# Designing a nanobody against an HNH endonuclease

The target is an HNH endonuclease from Hyphomicrobiales, possibly a single domain of the protein.

Target sequence: MAVSVQKLTKTGNYRGSPRDRGYDSKWDRLSIAFRKRHTCCLWCEQIGRDTLTDLVDHVIPVVDRPDLKYTWSNLMALCKHHHAQKGVMEVYAREQGLLNMLPEWSRHPEKRPLQFRPVV

Starting nanobody, numbered sequentially along the chain: QVQLQESGGGLVQAGGSLKLSCTASGLNSKILGMGWFRQIARKKREFVASIILDADISNYLDSVKGRFIISRDDAKNTLYLQMNSLKPEDTAVYYCAAWVDKGDGGDYDDPDYWGQGTQVTVSS

Predicted complex (target, then binder):
Amino acid sequence: MAVSVQKLTKTGNYRGSPRDRGYDSKWDRLSIAFRKRHTCCLWCEQIGRDTLTDLVDHVIPVVDRPDLKYTWSNLMALCKHHHAQKGVMEVYAREQGLLNMLPEWSRHPEKRPLQFRPVV
Amino acid sequence: QVQLQESGGGLVQAGGSLKLSCTASGLNSKILGMGWFRQIARKKREFVASIILDADISNYLDSVKGRFIISRDDAKNTLYLQMNSLKPEDTAVYYCAAWVDKGDGGDYDDPDYWGQGTQVTVSS
Repeated sequence: MAVSVQKLTKTGNYRGSPRDRGYDSKWDRLSIAFRKRHTCCLWCEQIGRDTLTDLVDHVIPVVDRPDLKYTWSNLMALCKHHHAQKGVMEVYAREQGLLNMLPEWSRHPEKRPLQFRPVV
Repeated sequence: QVQLQESGGGLVQAGGSLKLSCTASGLNSKILGMGWFRQIARKKREFVASIILDADISNYLDSVKGRFIISRDDAKNTLYLQMNSLKPEDTAVYYCAAWVDKGDGGDYDDPDYWGQGTQVTVSS
């Protein structure tokens, strides 16, 4: 099964989001469109549960890849619980120099490091 | 069934402009986006520009940013590519393309629908 974030080779390095400087209508339009099509938490769906989306998150954080901020394949729908868990996985990925694995890990729970796989 | 037909290709001098059109039929709510690819001789097709229809968000190949503008006319189901400041290296067959929304985890690298292509030739 192919991983959909194919532009991971672009470089970007900055702190914060353009949102910190005011209204970001581009992000608002994109996130609204994404939620309309992705009404359930992805990670809940992976374990057979239908939990409503609480937020749209970036597969690879904007701080690490600002060039992917508006890229559809770098978005995912999450509930608050899984958003917090993904945050921990992001820190691990950054510490290990494995941010480019976040797309695969986000979409294929069996390929995550063991500590981030769903409990059986 | 989604069908895409390009028009507007042709021969143009370097520095000139062309506007490509792509008329779409059979679009439905599963279509996420549309865009343009090009095939330079003896190379793989490369992404040029796209638009996410629901959000009106455009993305461009770095080498065409500021020169090419993607746009659409929803009433006519037509996608456009305005190509300005054309260079000989822009010579290619240009293809209109469309992506279906494949859900979370979908592969958006390869479009699901393609037009037949239109030749753009930029002479020195």

All structures and outcomes here are computed rather than measured, with each effect coming from a comparison of predicted interfaces.

## Round 1: I52Y

Problem: Rate I52Y, in the binder's CDR2, as positive, negative or null for predicted affinity.

Solution: Negative, most likely. Binder I52 rests against W72, in a target loop, but with tyrosine there the complex cannot be modelled with confidence. The larger, more polar ring may not fit where isoleucine does. The starting design stays.

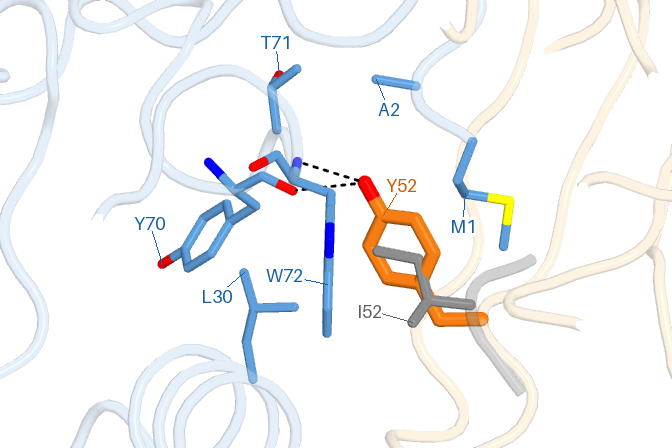
I52Y near target L30, Y70, T71 and W72, with the old side chain in gray, the new one in orange and target residues in blue. Only one of the repeated predictions is pictured each time, with dashes for its possible hydrogen bonds; a bond that most other predictions lack is treated as absent in the text.

## Round 2: D104G

Problem: Is the CDR3 variant D104G predicted to bind worse than the best design so far?

Solution: No, it is predicted to bind better. Binder D104 hydrogen-bonds to target H38 and lies against H38 and L42. With glycine the pose shifts, and the binder's main chain hydrogen-bonds to the target's: G104 to L75, in a strand, and G105 to S73. Binder A55 loses its contact with target L30. Removing the side chain probably lets CDR3 come close enough for backbone pairing. D104G is carried forward.

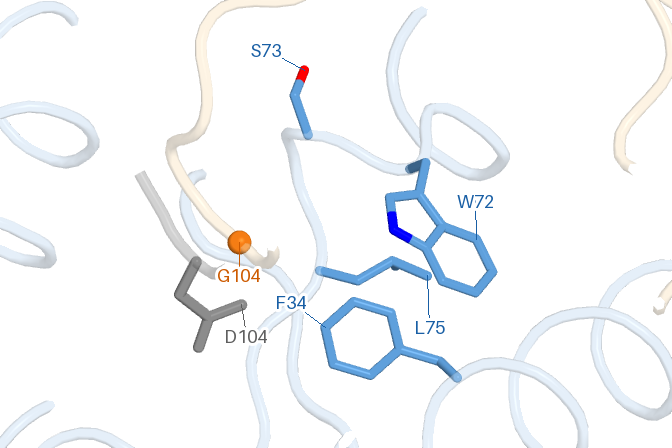
D104G with target F34, W72, S73 and L75, the old binder overlaid on the new pose.

## Round 3: I52L

Problem: Does I52L, in CDR2, strengthen the binder's predicted hold on the target?

Solution: No, predicted binding gets weaker. Isoleucine sits against target W72, whereas leucine only grazes W72 and L30, and the pose shifts. The two side chains are equally large and hydrophobic, so the difference probably lies in shape: isoleucine branches closer to the backbone. I52 stays.

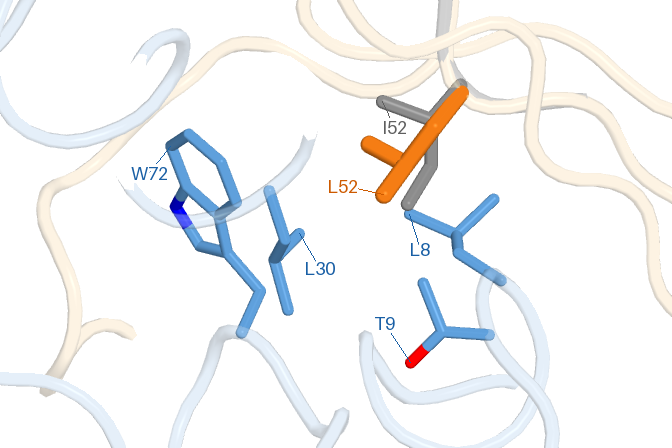
I52L with target L8, T9, L30 and W72, the old binder overlaid on the new pose.

## Round 4: S58M

Problem: What does S58M, in CDR2, do to the predicted strength of the complex?

Solution: Nothing notable. Neither serine nor methionine makes a consistent contact with the target at this stage, which may be why a longer, greasier side chain matters so little. S58 stays.

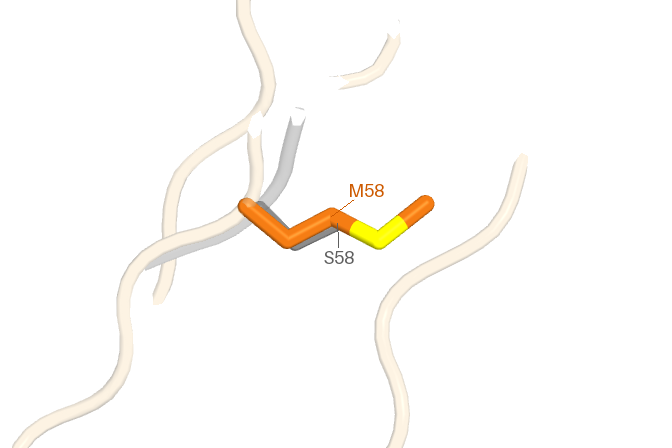
S58M, with no target residue near enough to be drawn.

## Round 5: G104R

Problem: Is G104R, in CDR3, positive, negative or null for predicted affinity?

Solution: Negative, most likely. The backbone hydrogen bond from binder G104 to target L75 disappears, and the binder takes a different pose in which arginine merely brushes target E45. A long side chain seems to obstruct the close approach that glycine allows, and the opposite charge nearby yields no salt bridge in return. G104 stays.

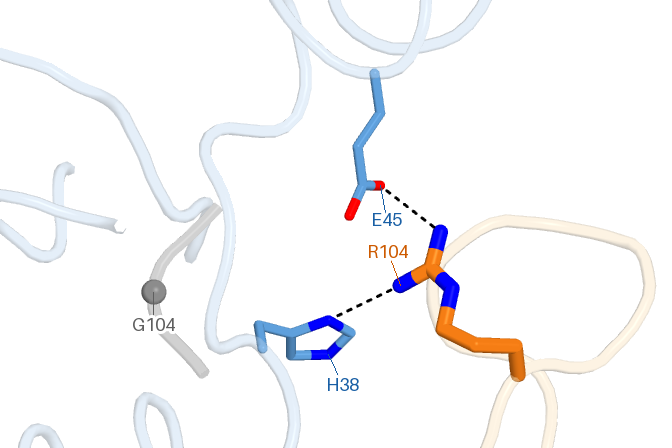
G104R with target H38 and E45, the old binder overlaid on the new pose.

## Round 6: I57Y

Problem: Is the CDR2 variant I57Y predicted to bind worse than the best design so far?

Solution: Yes, far worse. Binder I57 lies against the helical target residues K26 and L30, where an aliphatic side chain can meet both the leucine and the hydrocarbon stem of the lysine. Tyrosine leaves no reliable placement for the binder, perhaps because its ring crowds the helix. The substitution is dropped.

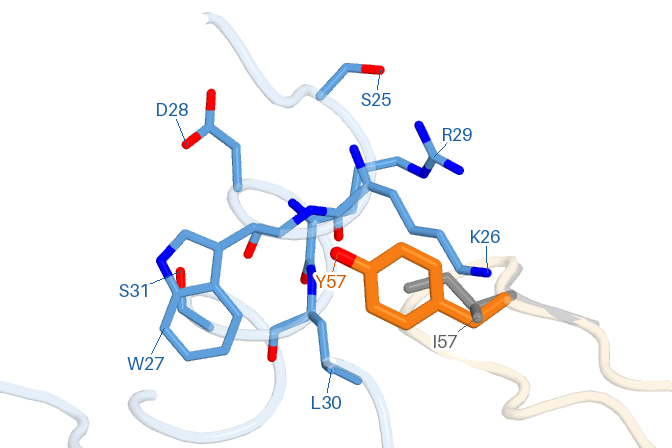
I57Y overlaid on the earlier design's pose, with target residues S25 to S31, including K26 and L30.

## Round 7: N59Y

Problem: Does N59Y, in CDR2, strengthen the binder's predicted hold on the target?

Solution: No, predicted binding gets far weaker. Binder N59 has no persistent target contact at this stage, yet tyrosine makes the modelled arrangement uncertain. The contacts do not explain this, though the ring may need more room than is available. N59 stays.

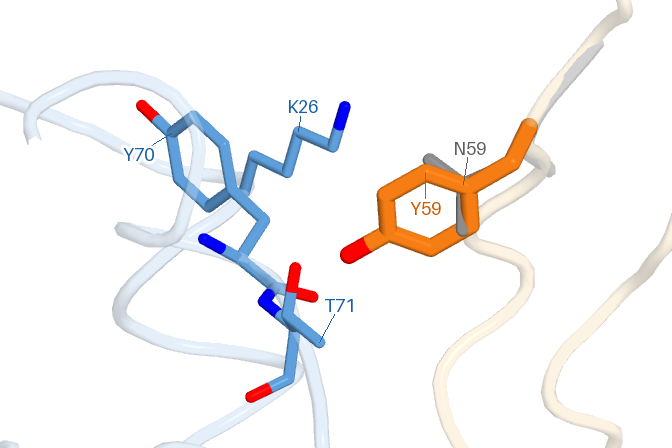
N59Y overlaid on the earlier design's pose, with target K26, Y70 and T71.

## Round 8: I57V

Problem: What does I57V, in CDR2, do to the predicted strength of the complex?

Solution: It strengthens it. Valine, one carbon smaller, keeps isoleucine's contacts with target K26 and L30. Elsewhere, binder I52 and A55 gain packing against target L30, and binder L32 against target R37.

CDR3 gives up some contacts: D101 loses its salt bridge to target R37, G105 its backbone bond to target S73, and Y108 its packing against target W72. The smaller side chain plausibly lets CDR2 settle more snugly on the helix, which also fits the result with bulky tyrosine. I57V joins D104G in the best design so far.

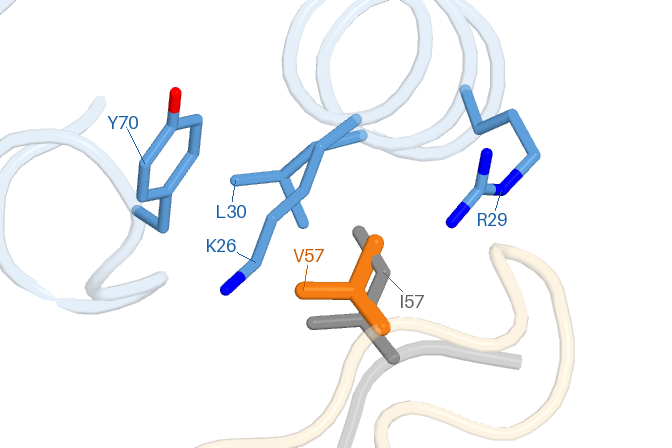
I57V with target K26, R29, L30 and Y70.

## Round 9: A55P

Problem: Rate A55P, in CDR2, as positive, negative or null for predicted affinity.

Solution: Strongly negative, most likely. Binder A55 nestles against target R29 and L30, and its backbone hydrogen-bonds to R29. With proline, no dependable complex emerges. Its ring adds bulk and restricts the backbone, either of which could disturb this close fit. A55 stays.

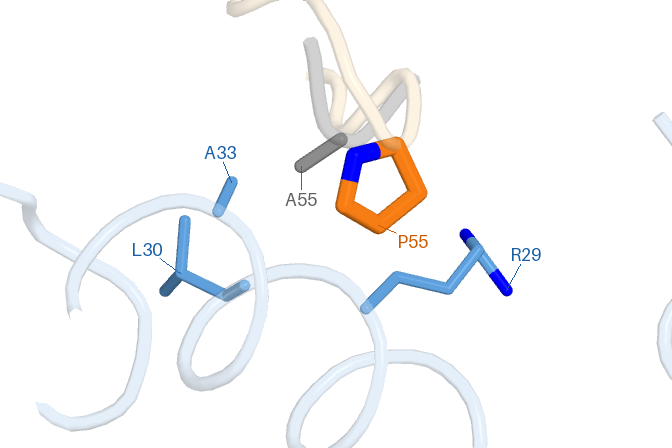
A55P overlaid on the earlier design's pose, with target R29, L30 and A33.

## Round 10: D54S

Problem: Is the CDR2 variant D54S predicted to bind worse than the best design so far?

Solution: Yes, it is worse in the prediction. Binder D54 forms a salt bridge with R37, on a target helix. Serine is shorter and uncharged, and makes only glancing contact with target A33. Losing the charge pair is the likely cost, so D54 stays.

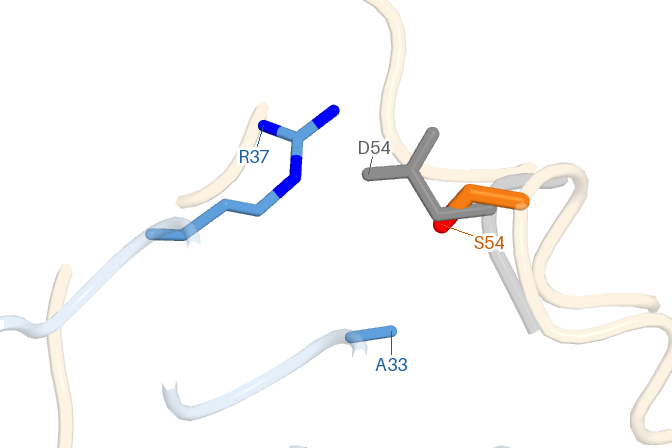
D54S with target A33 and R37.

## Round 11: D54F

Problem: Does D54F, in CDR2, strengthen the binder's predicted hold on the target?

Solution: No, predicted binding gets weaker. Phenylalanine trades the salt bridge to target R37 for packing against A33, R37 and W72, and binder D101 regains its own salt bridge to R37. However, binder L32 loses its packing against target R37, I52 against target L30, and A55 against target R29. Together with the serine result, this suggests that a negative charge suits position 54 better than added contact surface does. D54 stays.

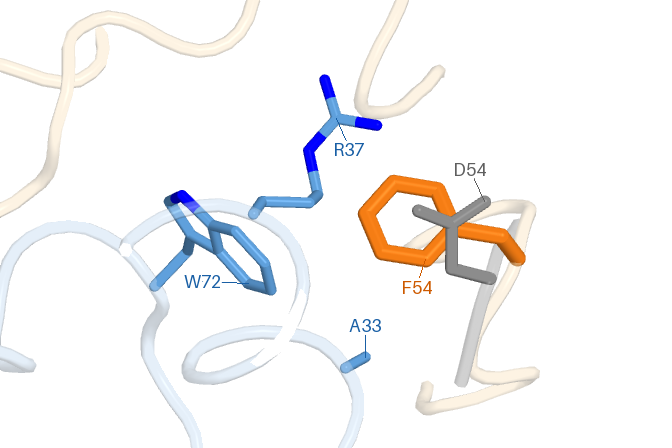
D54F with target A33, R37 and W72.

## Round 12: G104V

Problem: What does G104V, in CDR3, do to the predicted strength of the complex?

Solution: It weakens it. In the best design so far, binder G104 only skims target H38, W72, S73, L75 and R107. Valine makes firmer contact, with target L42, M76 and R107, and binder Y108 returns to target W72. But the pose shifts, and binder I52 comes away from target L30.

Aspartate, arginine and valine all fare worse than glycine here, suggesting that the loop benefits from glycine's small size or backbone freedom. G104 stays.

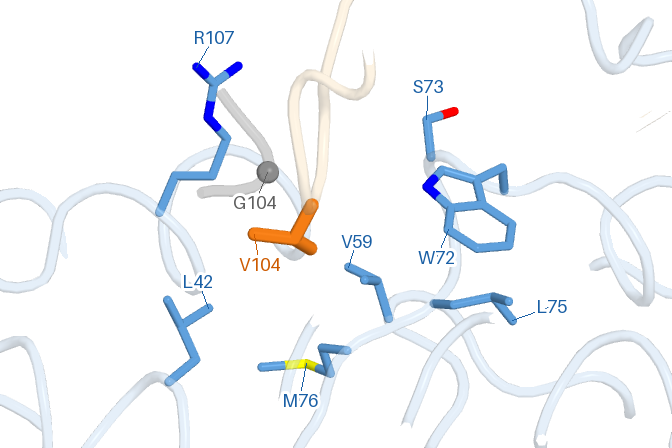
G104V with target L42, V59, W72, S73, L75, M76 and R107.

## Round 13: G105A

Problem: Is G105A, in CDR3, positive, negative or null for predicted affinity?

Solution: Positive, most likely. Binder G105 has only faint contact with target S73 and R107, whereas alanine's backbone hydrogen-bonds to the backbones of target S73 and L75. Since the new bonds come from the main chain, the methyl group probably helps indirectly, by steadying a flexible loop in a shape that suits the pairing. G105A is carried forward with D104G and I57V.

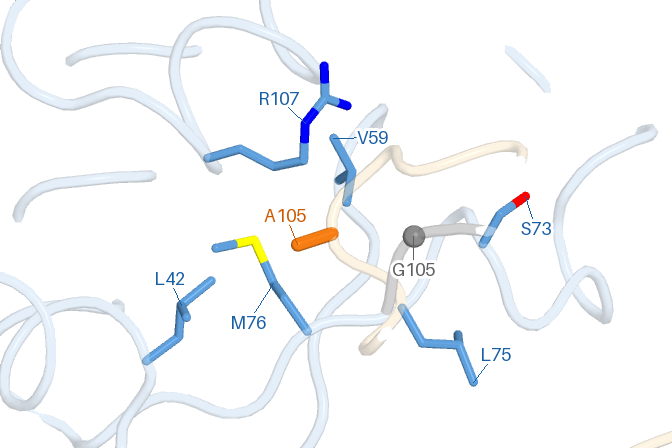
G105A with target L42, V59, S73, L75, M76 and R107, the old binder overlaid on the new pose.

## Round 14: A55G

Problem: Is the CDR2 variant A55G predicted to bind worse than the best design so far?

Solution: Yes, far worse. Alanine contacts target R29 and L30 and makes a backbone hydrogen bond to R29, while the glycine variant cannot be placed with confidence. Glycine could in principle make the same bond, so the likelier causes are the missing methyl group and a looser loop. A55 stays.

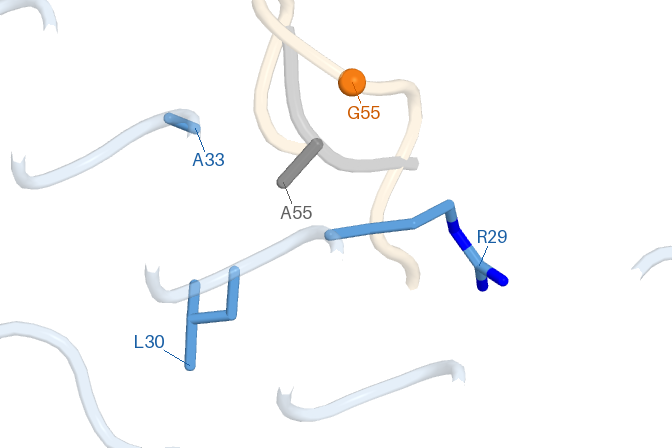
A55G with target R29, L30 and A33.

## Round 15: G106P

Problem: Does G106P, in CDR3, strengthen the binder's predicted hold on the target?

Solution: No, predicted binding gets far weaker. The backbone of binder G106 hydrogen-bonds to the backbone of target S73 and also to target R107. Proline keeps no stable contact, and neighbouring A105 loses its bond to target L75. Proline has no backbone NH to donate and cannot adopt many of glycine's conformations, so it probably disrupts the pairing along this stretch. G106 stays.

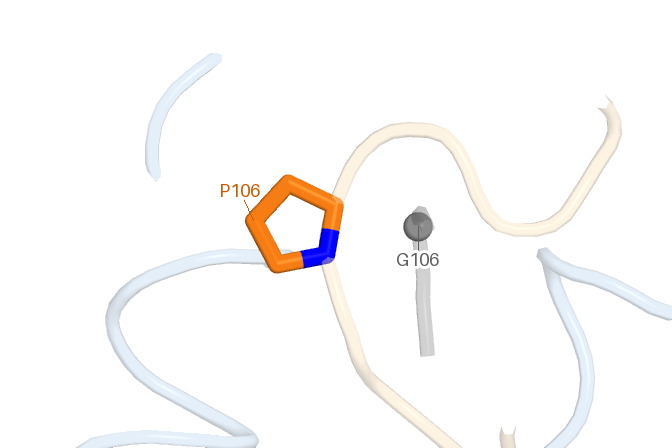
G106P, the old binder overlaid on the new pose, with no target residue near enough to be drawn.

## Round 16: A55L

Problem: What does A55L, in CDR2, do to the predicted strength of the complex?

Solution: It weakens it greatly. Alanine's close fit against target R29 and L30 gives way to a complex with no trustworthy arrangement. Leucine may simply be too large. With proline and glycine also far worse, this position appears to need both a small side chain and alanine's backbone preferences. A55 stays.

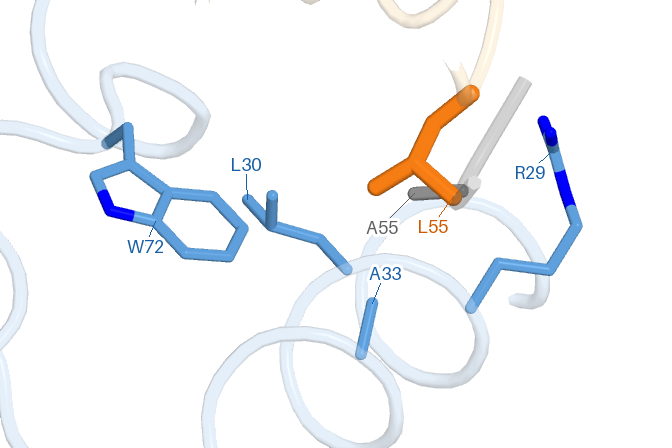
A55L with target R29, L30, A33 and W72.

## Round 17: L32Y

Problem: Rate L32Y, in CDR1, as positive, negative or null for predicted affinity.

Solution: Negative, most likely. Binder L32 touches both target R37 and W72, while tyrosine keeps only W72. Binder I31 gains a backbone hydrogen bond to R37, which apparently does not compensate. Leucine's compact, branched shape may fit between the two target residues better than a flat ring. L32 stays.

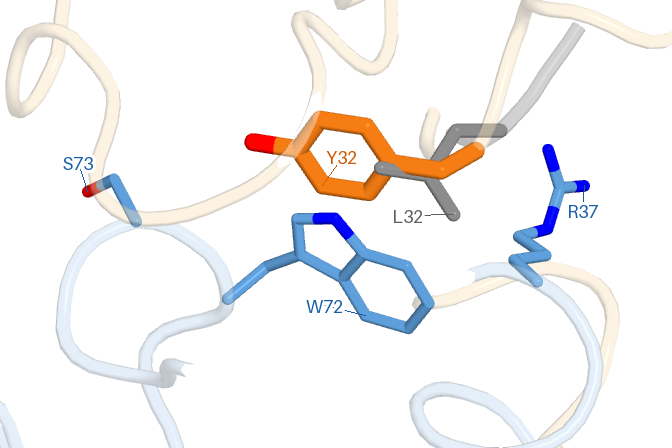
L32Y with target R37, W72 and S73.

## The final design

The best design overall carries I57V, D104G and G105A. It is predicted to bind far better than the starting nanobody, and its interface is modelled with confidence.

Final sequence: QVQLQESGGGLVQAGGSLKLSCTASGLNSKILGMGWFRQIARKKREFVASIILDADVSNYLDSVKGRFIISRDDAKNTLYLQMNSLKPEDTAVYYCAAWVDKGGAGDYDDPDYWGQGTQVTVSS

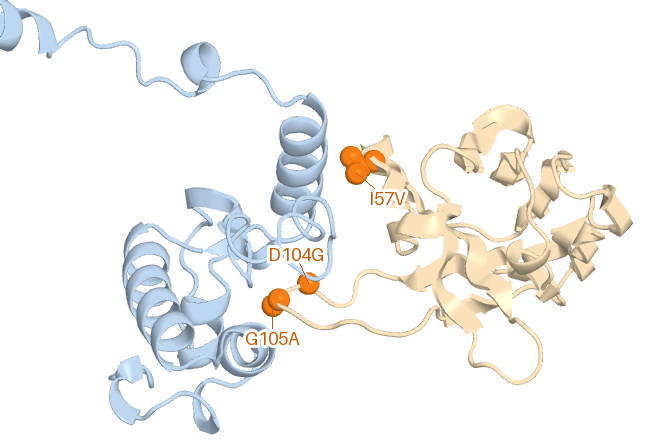
The final complex, with the target in pale blue, the binder in pale orange and the side chains that differ from the start as orange spheres.

## What this target wants from a binder

Along the target helix that carries K26, R29 and L30, the predictions favor compact aliphatic side chains: alanine at binder position 55 and valine at 57. Isoleucine at 52 spans target L30 and W72, and leucine at 32 spans target R37 and W72. Target R37 also favors an acidic partner, supplied by binder D54.

Around target S73 and L75, the predictions favor backbone pairing by small CDR3 residues. Binder G104 appears to give the loop room or freedom, while A105 and G106 make the hydrogen bonds.

Other contacts support the final model. The backbones of binder S29, D56 and S58 hydrogen-bond to target R37, R29 and K26 respectively, and binder N59 bonds to the backbone of target Y70. Binder D101 hydrogen-bonds to target H38 and W72, and binder D107 rests against target R107.

The predictions argue against tyrosine at binder positions 32, 52, 57 and 59, leucine at 52, proline at 106, and removing the charge at 54. They also disfavor every replacement tried for A55 and G104. On this surface, a close fit of small residues generally fares better than added bulk.